Antibody variants against an EFTu-like domain

Our target is a translation elongation factor EFTu-like domain-containing protein, or possibly one domain of it. The site we are looking at spans several short strands and the loops around them, which are rich in charged side chains.

Here is the target: MADKAVGKVAHYYDKICVAVVDVTGQLKVGDTIKIAGKAEGDELVQTVESMEIDHEKVKEAKKGQSVGLKVDKKVYEGTPVYKATE

And here is the starting binder, an antibody Fv: VH: QVQLVESGGGVVRPGRSLRLSCAASGFTFSDYDMNWVRQAPGKGLEWVAYIDDDGDYKYYRDSVKGRFTISRDDSKNTLYLQMNSLRTEDTAVYYCARESLRYGWSYSDQGYILVWGLGTTVTVSS VL: DIVMTQSPLSLSVTPGEPASISCRSSQSKHSLFARDLLDWYLQKPGHSPQLLIYLVSNLASGVPDRFSGSGSGTEYTLKISRVEAEDVGVYYCMQEYYDFYTFGQGTKLEIK

Co-folded model of the target and the binder:
């Protein structure tokens, strides 16, 4: 199964490890996401444990929304966000 | 022993430049996020700039944006602050400061400023 | 921009008596990710600052348990259960919010 693009990193707050993702597909709490890292072959794979829109917790984000979510590794502006199937 | 030793302070006229250095020892410098914090005479602490362990993310207080540049050279275990277009308001003791290690990227593992250097004095006066 | 306001700005304490310092953040909107990123520092006379408490209530290594921190949201408190002569200096709270740190203006603690 090919991974589906669900968004793009719009901004990253390194001090608190929060990515702002511009959502282009369906993204939910509990999804596994993949985001390419800085080096070739370096990739973040993690479960989305929480998301916020305008400082309010949400369980789902839809196309056209921007969400904040905590990430386990540094991410970079412009990087596509993929949703994985386990 | 963990040590941070600042140098490069001095007395300069407004509009001039200085470069501060911070020599780090006793730890693996490349693993740590770093900061500059300053303290004007008789005044409180004021955060100036941040750089992450990779040098990919740099943040500045608004009053120094465009004038100051934080940088690091991991091969020399040295943090830098390039200060251009200095103003009298920039007069302060400048501290190099190391954050705690970040583990796991959970809320409880957030970095905080843990180790402070000795400070170097910058005086900007006519 | 966040302003951290400390109260009082100065206090004089008899040794053995308690002290309490408050810190209030002007930031009224908090995300779950940036809530309660609040630390306390002590700068003893003639010295560099040192960490006392991180993330509101956690004592830094080597800090006596007569120090404690509490609070949430916009208000935070540092308490010293019994002030000792070595506690003199200026106390600062500091809040981390997204991409910057902001210090309070400091509270000077003296011995009566």
């Amino acid at each position: 199964m090919a991974d589906k693009a669900v968004g793009k990193v719009a901004h990253y707050y390194d001090k608190i490890c929060v990515a702002v993702v511009d959502v282009t597909g369906q993204l939910k709490v509990g999804d596994t996401i993949k985001i390419a890292g800085k080096a070739e072959g370096d990739e973040l794979v993690q479960t989305v444990e929480s998301m916020e829109i305008d400082h309010e917790k949400v369980k789902e984000a839809k196309k056209g929304q921007s969400v904040g979510l905590k990430v386990d590794k540094k991410v970079y502006e412009g990087t596509p966000v993929y949703k994985a199937t386990e | 022993q963990v040590q941070l030793v600042e140098s490069g302070g001095g007395v300069v006229r407004p509009g001039r430049s200085l470069r501060l250095s911070c020599a780090a020892s006793g730890f693996t410098f490349s693993d740590y996020d770093m900061n500059w914090v300053r303290q004007a005479p008789g005044k409180g602490l004021e955060w100036v700039a941040y750089i992450d362990d990779d040098g990919d993310y740099k943040y500045y207080r608004d009053s120094v944006k465009g004038r100051f540049t934080i940088s690091r050279d991991d091969s020399k275990n040295t943090l830098y602050l390039q200060m251009n277009s200095l103003r009298t308001e920039d007069t302060a003791v400048y501290y190099c400061a190391r954050e705690s290690l970040r583990y796991g990227w959970s809320y409880s593992d957030q970095g905080y400023i843990l180790v402070w250097g000795l400070g170097t004095t910058v005086t900007v006066s006519s | 921009d966040i302003v951290m306001t400390q109260s009082p700005l100065s206090l004089s304490v008899t040794p053995g008596e308690p002290a309490s310092i408050s810190c209030r953040s002007s930031q009224s909107k908090h995300s779950l990710f940036a809530r309660d990123l609040l630390d306390w520092y002590l700068q003893k006379p003639g010295h560099s600052p040192q960490l006392l408490i991180y993330l509101v209530s956690n004592l830094a290594s080597g800090v006596p348990d007569r120090f404690s921190g509490s609070g949430s949201g916009t208000e935070y408190t540092l308490k010293i259960s019994r002030v000792e002569a070595e506690d003199v200096g200026v106390y600062y709270c500091m809040q981390e919010y997204y991409d910057f740190y902001t210090f309070g203006q400091g509270t000077k603690l003296e011995i009566k």

All the structures and binding outcomes here are computed predictions, and none comes from an experiment. Numbering runs sequentially along each chain. Binder residues are labelled heavy or light, and all others belong to the target.

At the start, the heavy chain gathers around target D14, K74 and Y76. The light chain covers Y13 and the strand surface near V18, and both chains meet K15.

We begin with light E96D/Y97N, and predicted binding is badly impaired. In CDR-L3, light E96 rests against K15 and light Y97 grazes H55. The variant cannot be placed reliably on the target, so we cannot say which substitution does the damage.

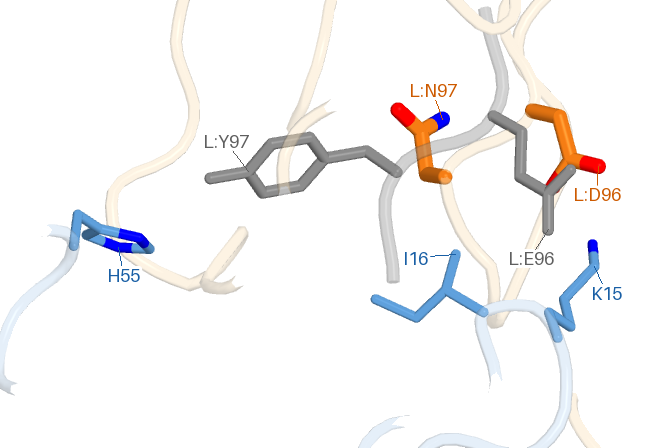
Light E96D/Y97N is overlaid on the earlier pose near K15, I16 and H55, with old side chains gray, new ones orange and target residues blue. Only one of the repeated predictions is pictured each time, with dashes for its possible hydrogen bonds; some don't hold up in repeat predictions, and the text doesn't count them.

Light S31K is predicted to weaken binding. The CDR-L1 serine only brushes E52 and H55. Lysine leans more fully on H55, but heavy Y59 loses contact with K15, which may outweigh that gain.

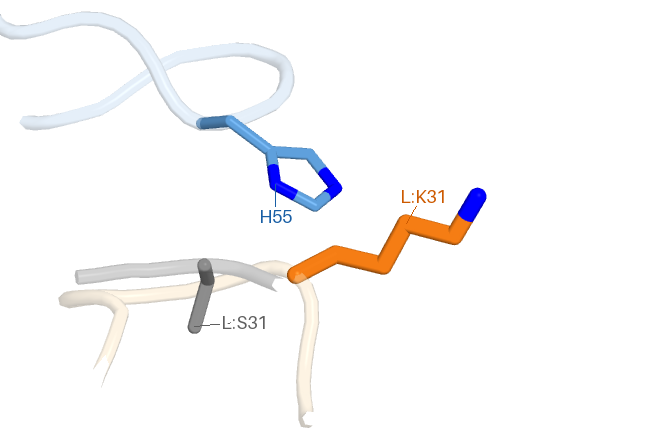
Light S31K appears beside H55, with the old binder overlaid on the new pose.

Set against the starting design, light L32E/F100Y comes out ahead in the predictions. Light position 32 keeps its backbone hydrogen bond to E52, while its side chain moves from E52 to K57, a plausible partner for an acid. Light position 100 skims K15 either way. The contacts point toward the glutamate, but neither substitution is tested alone. We carry both forward.

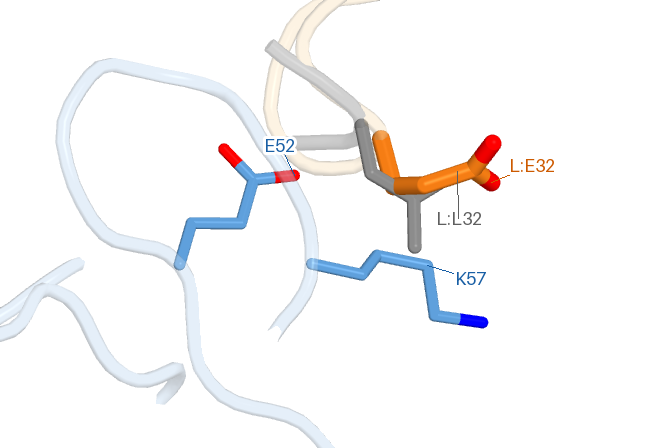
Light L32E is shown with E52 and K57.

Should the binder carry heavy Y57K/W105K, its affinity is expected to fall sharply. Heavy Y57 lies against Y12, D14 and Y76, and heavy W105 against C17, D72 and K73. No dependable pose emerges with the lysines, perhaps because two broad rings give way to positive charges near the target's own lysines.

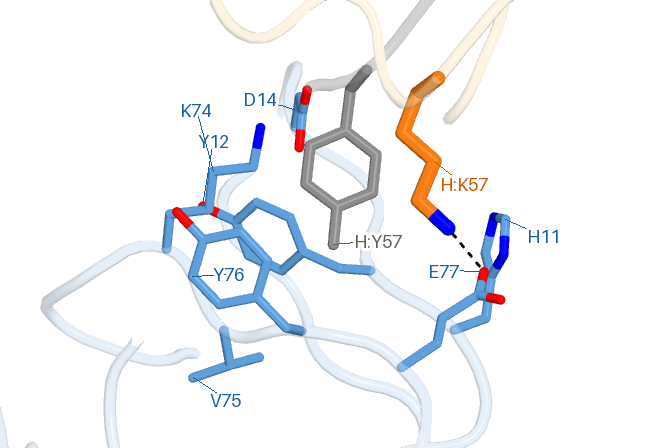
Heavy Y57K is drawn among Y12, D14, K74, V75 and Y76.

By computation, light F33Y should leave affinity about where it is. Either ring covers V18, E52, G68, L69 and K70. Tyrosine adds hydrogen bonds to S50 and the M51 backbone, but these may only repay the cost of taking its hydroxyl out of water. We keep phenylalanine.

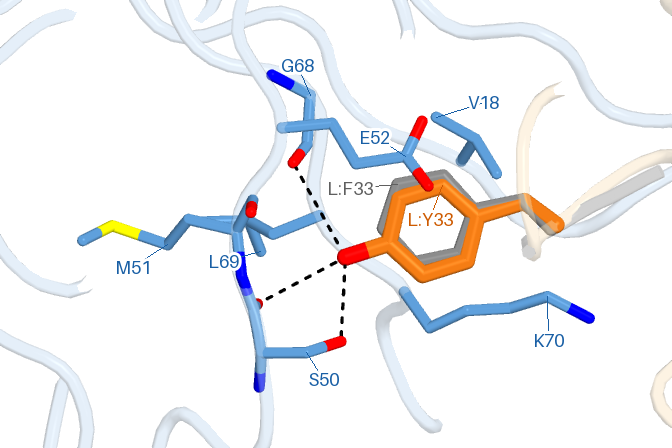
Light F33Y faces V18, S50, M51, E52 and G68 through K70.

With heavy S108R, predicted binding improves. This CDR-H3 serine has no lasting contact with the target. Arginine forms a salt bridge with D14, lies along C17 and K74, and makes a backbone hydrogen bond to D72, where heavy Y107 takes over a contact from heavy W105. These gains apparently outweigh the nearby positive charge of K74, and the arginine stays.

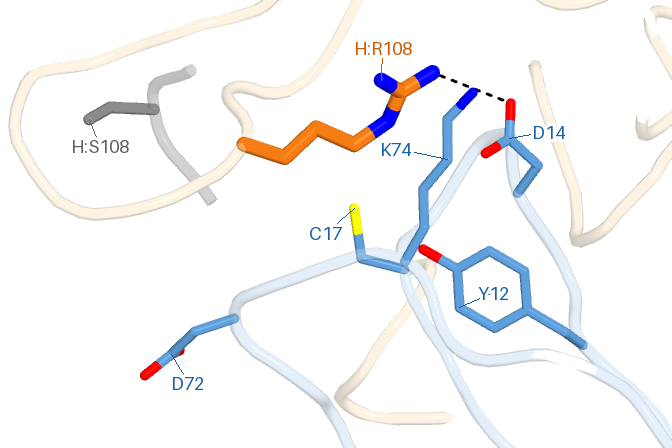
Heavy S108R is shown with D14, C17, D72 and K74, the old binder overlaid on the new pose.

Heavy Q110W is expected to impair binding. The glutamine, also in CDR-H3, hydrogen-bonds to the K15 backbone, whereas tryptophan sits against I16. That polar bond seems to be worth more, even though K15 picks up salt bridges elsewhere.

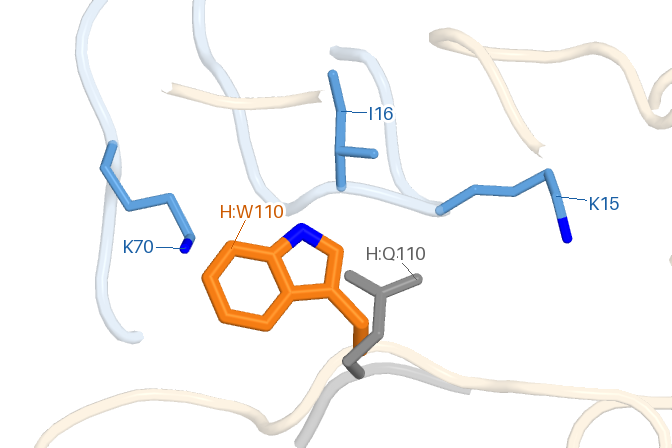
Heavy Q110W appears with K15, I16 and K70.

Compared with the best design so far, heavy Y50G falls far behind in modelled binding. This CDR-H2 tyrosine hydrogen-bonds to D14 and presses against K15, and glycine does neither. Heavy R102 also loses its salt bridge to D14, and heavy Y59 its bond to Y12, suggesting that the ring helps organize its neighbours.

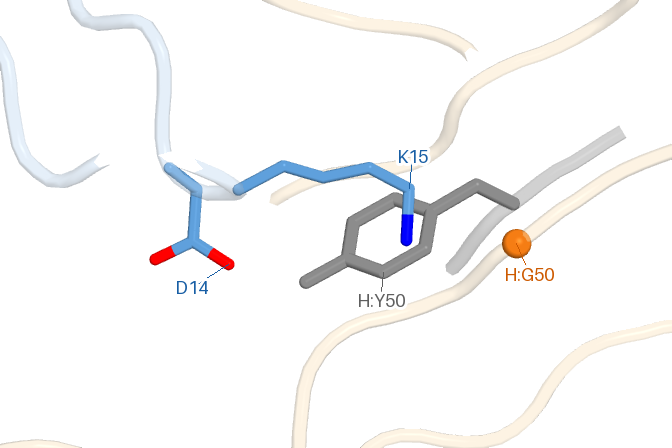
Heavy Y50G is drawn beside D14 and K15.

If we introduce heavy D52Y/light Y101D, predicted affinity drops steeply. Beforehand, heavy D52 pairs with K74 and light Y101 touches K15. Afterward, the binder's placement is too uncertain to read. Losing the salt bridge or crowding CDR-H2 could be responsible, though this variant cannot separate the substitutions.

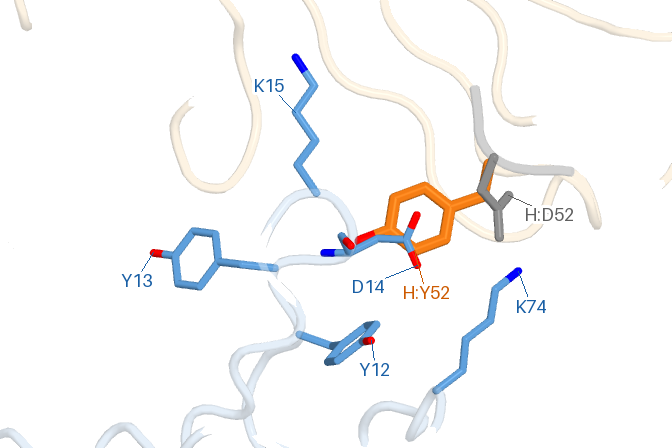
Heavy D52Y is overlaid on the earlier pose near Y12 through K15 and K74.

In the calculations, heavy Y50H/light E96W lowers affinity greatly. Both new side chains still meet K15, but histidine lacks the tyrosine's hydrogen bond to D14, and tryptophan replaces an acid beside a target lysine. Either change could be costly.

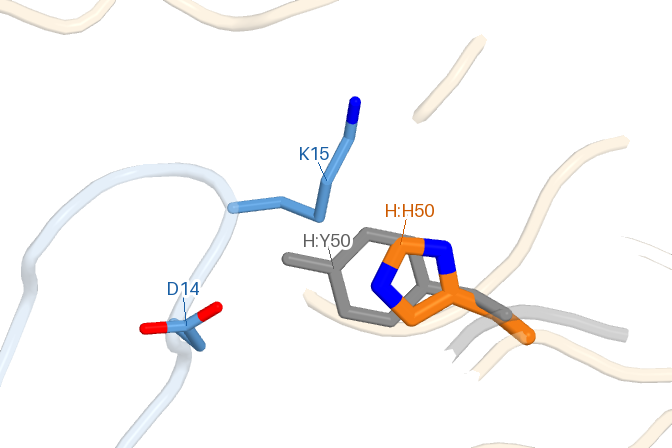
Heavy Y50H is shown with D14 and K15.

For heavy D56S/Y59K, modelled binding is much poorer. Heavy D56 pairs with K38 and hydrogen-bonds to Y76, while heavy Y59 bonds to the backbone of Y12 and D14. Neither replacement holds on to the target. The pose shifts and heavy Y50 lets go of D14 and K15, so these CDR-H2 contacts appear to depend on one another.

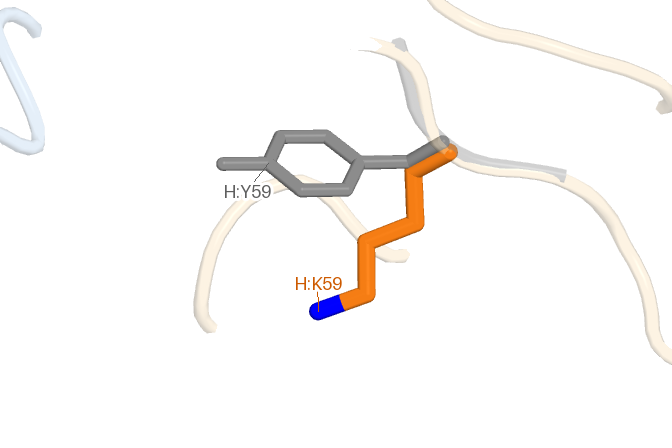
Heavy Y59K is shown with the old binder overlaid on the new pose and no target residue near enough to draw.

Heavy Y57F/light Y101D is predicted to strengthen binding. Phenylalanine gives up a hydrogen bond to the V75 backbone, but stays against Y12, D14 and Y76 and also meets K74. The aspartate turns a simple contact with K15 into a salt bridge. We cannot divide the credit, although the result suggests that heavy D52Y was the trouble in the earlier pairing. Both substitutions go forward.

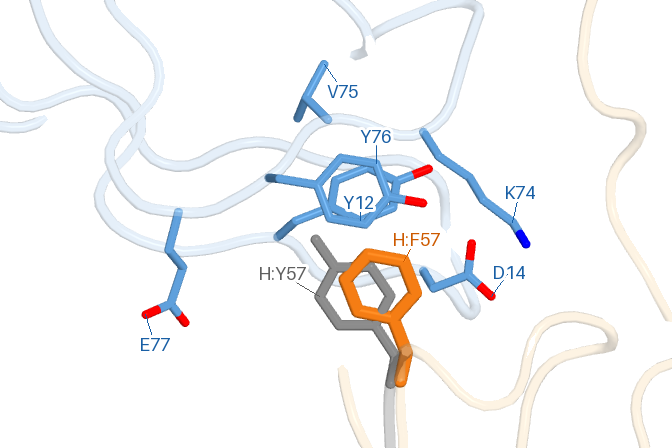
Heavy Y57F sits among Y12, D14, K74, V75 and Y76.

Light H30I roughly matches the best design so far in predicted binding. The histidine only skirts E52, H55, E56 and K57, and isoleucine makes no persistent contact, so there seems little to lose here. Histidine stays.

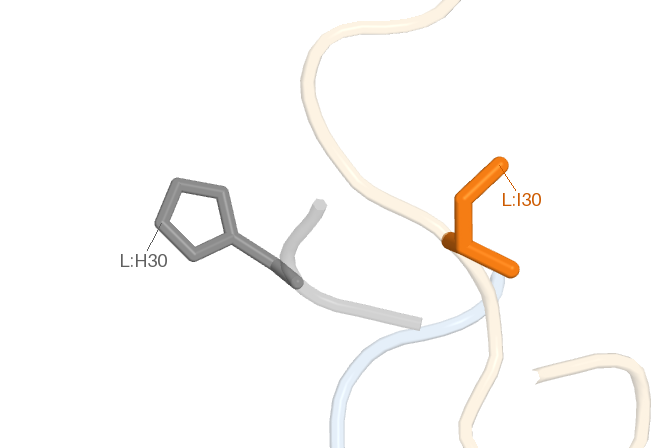
Light H30I appears with the old binder overlaid on the new pose and no target residue within drawing range.

Give the binder heavy R102E, and its affinity is expected to fall. This CDR-H3 arginine holds D14 through a salt bridge and a hydrogen bond to its backbone. Glutamate loses both, as we might expect of one acid facing another.

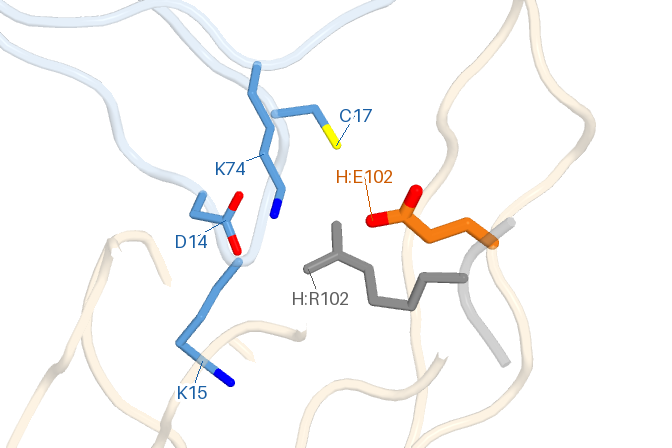
Heavy R102E is drawn with D14, K15, C17 and K74.

Computationally, heavy D56Y/R102V should cut affinity severely. Tyrosine still touches Y76, but loses the aspartate's hydrogen bond there and its salt bridge to K38. Valine drops the arginine's hold on D14, and heavy R108 and heavy Q110 lose bonds to the target backbone. Weakening two loops together may explain the size of the fall.

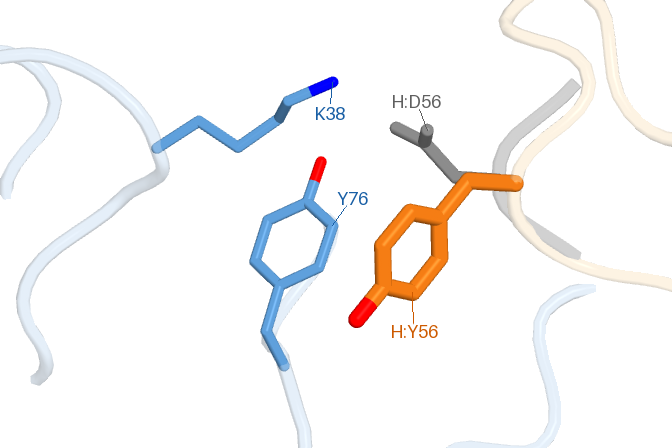
Heavy D56Y is shown beside K38 and Y76.

With light H30L/F33Y, predicted binding is essentially unchanged. Leucine just brushes H55, and tyrosine again adds hydrogen bonds to S50 and M51 over the same strand surface. This agrees with the single substitutions at these positions, and we keep neither.

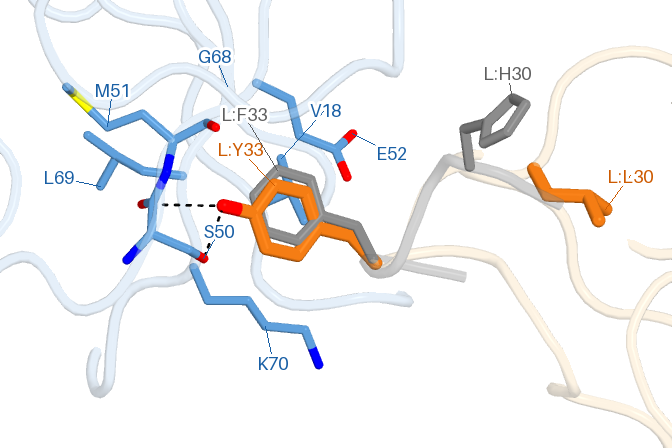
Light H30L/F33Y appears with V18, S50, M51, E52 and G68 through K70.

The best design overall carries heavy Y57F/S108R and light L32E/F100Y/Y101D. It is predicted to bind far better than the start, with a confidently modelled interface.

Here is its sequence: VH: QVQLVESGGGVVRPGRSLRLSCAASGFTFSDYDMNWVRQAPGKGLEWVAYIDDDGDFKYYRDSVKGRFTISRDDSKNTLYLQMNSLRTEDTAVYYCARESLRYGWSYRDQGYILVWGLGTTVTVSS VL: DIVMTQSPLSLSVTPGEPASISCRSSQSKHSEFARDLLDWYLQKPGHSPQLLIYLVSNLASGVPDRFSGSGSGTEYTLKISRVEAEDVGVYYCMQEYYDYDTFGQGTKLEIK

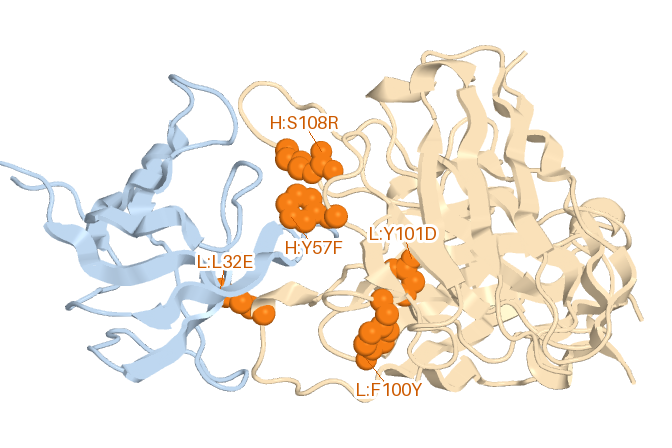
The whole final complex shows the target in pale blue and the binder in pale orange, with side chains that differ from the start as orange spheres.

So what does this target want? The predictions favor a binder built around target D14 and K15. D14 is best served by arginines at heavy 102 and 108 and hydrogen-bonding tyrosines at heavy 50 and 59. K15 suits acids at light 96 and 101, with glutamine at heavy 110 holding its backbone.

Around that centre, the favored design meets lysines with acids: heavy 52 to 54 for K74, heavy 56 for K38 and light 32 for K57. It places aromatic rings at heavy 57 and light 33, neither of which appears to need a hydroxyl, while light 30 tolerates change.

The predictions argue against shrinking heavy 50, reversing the charge at heavy 102, or putting tryptophan at heavy 110 or lysine at light 31. From paired substitutions, and so less certainly, they also discourage removing the salt-bridging acids or trading interface aromatics for lysine.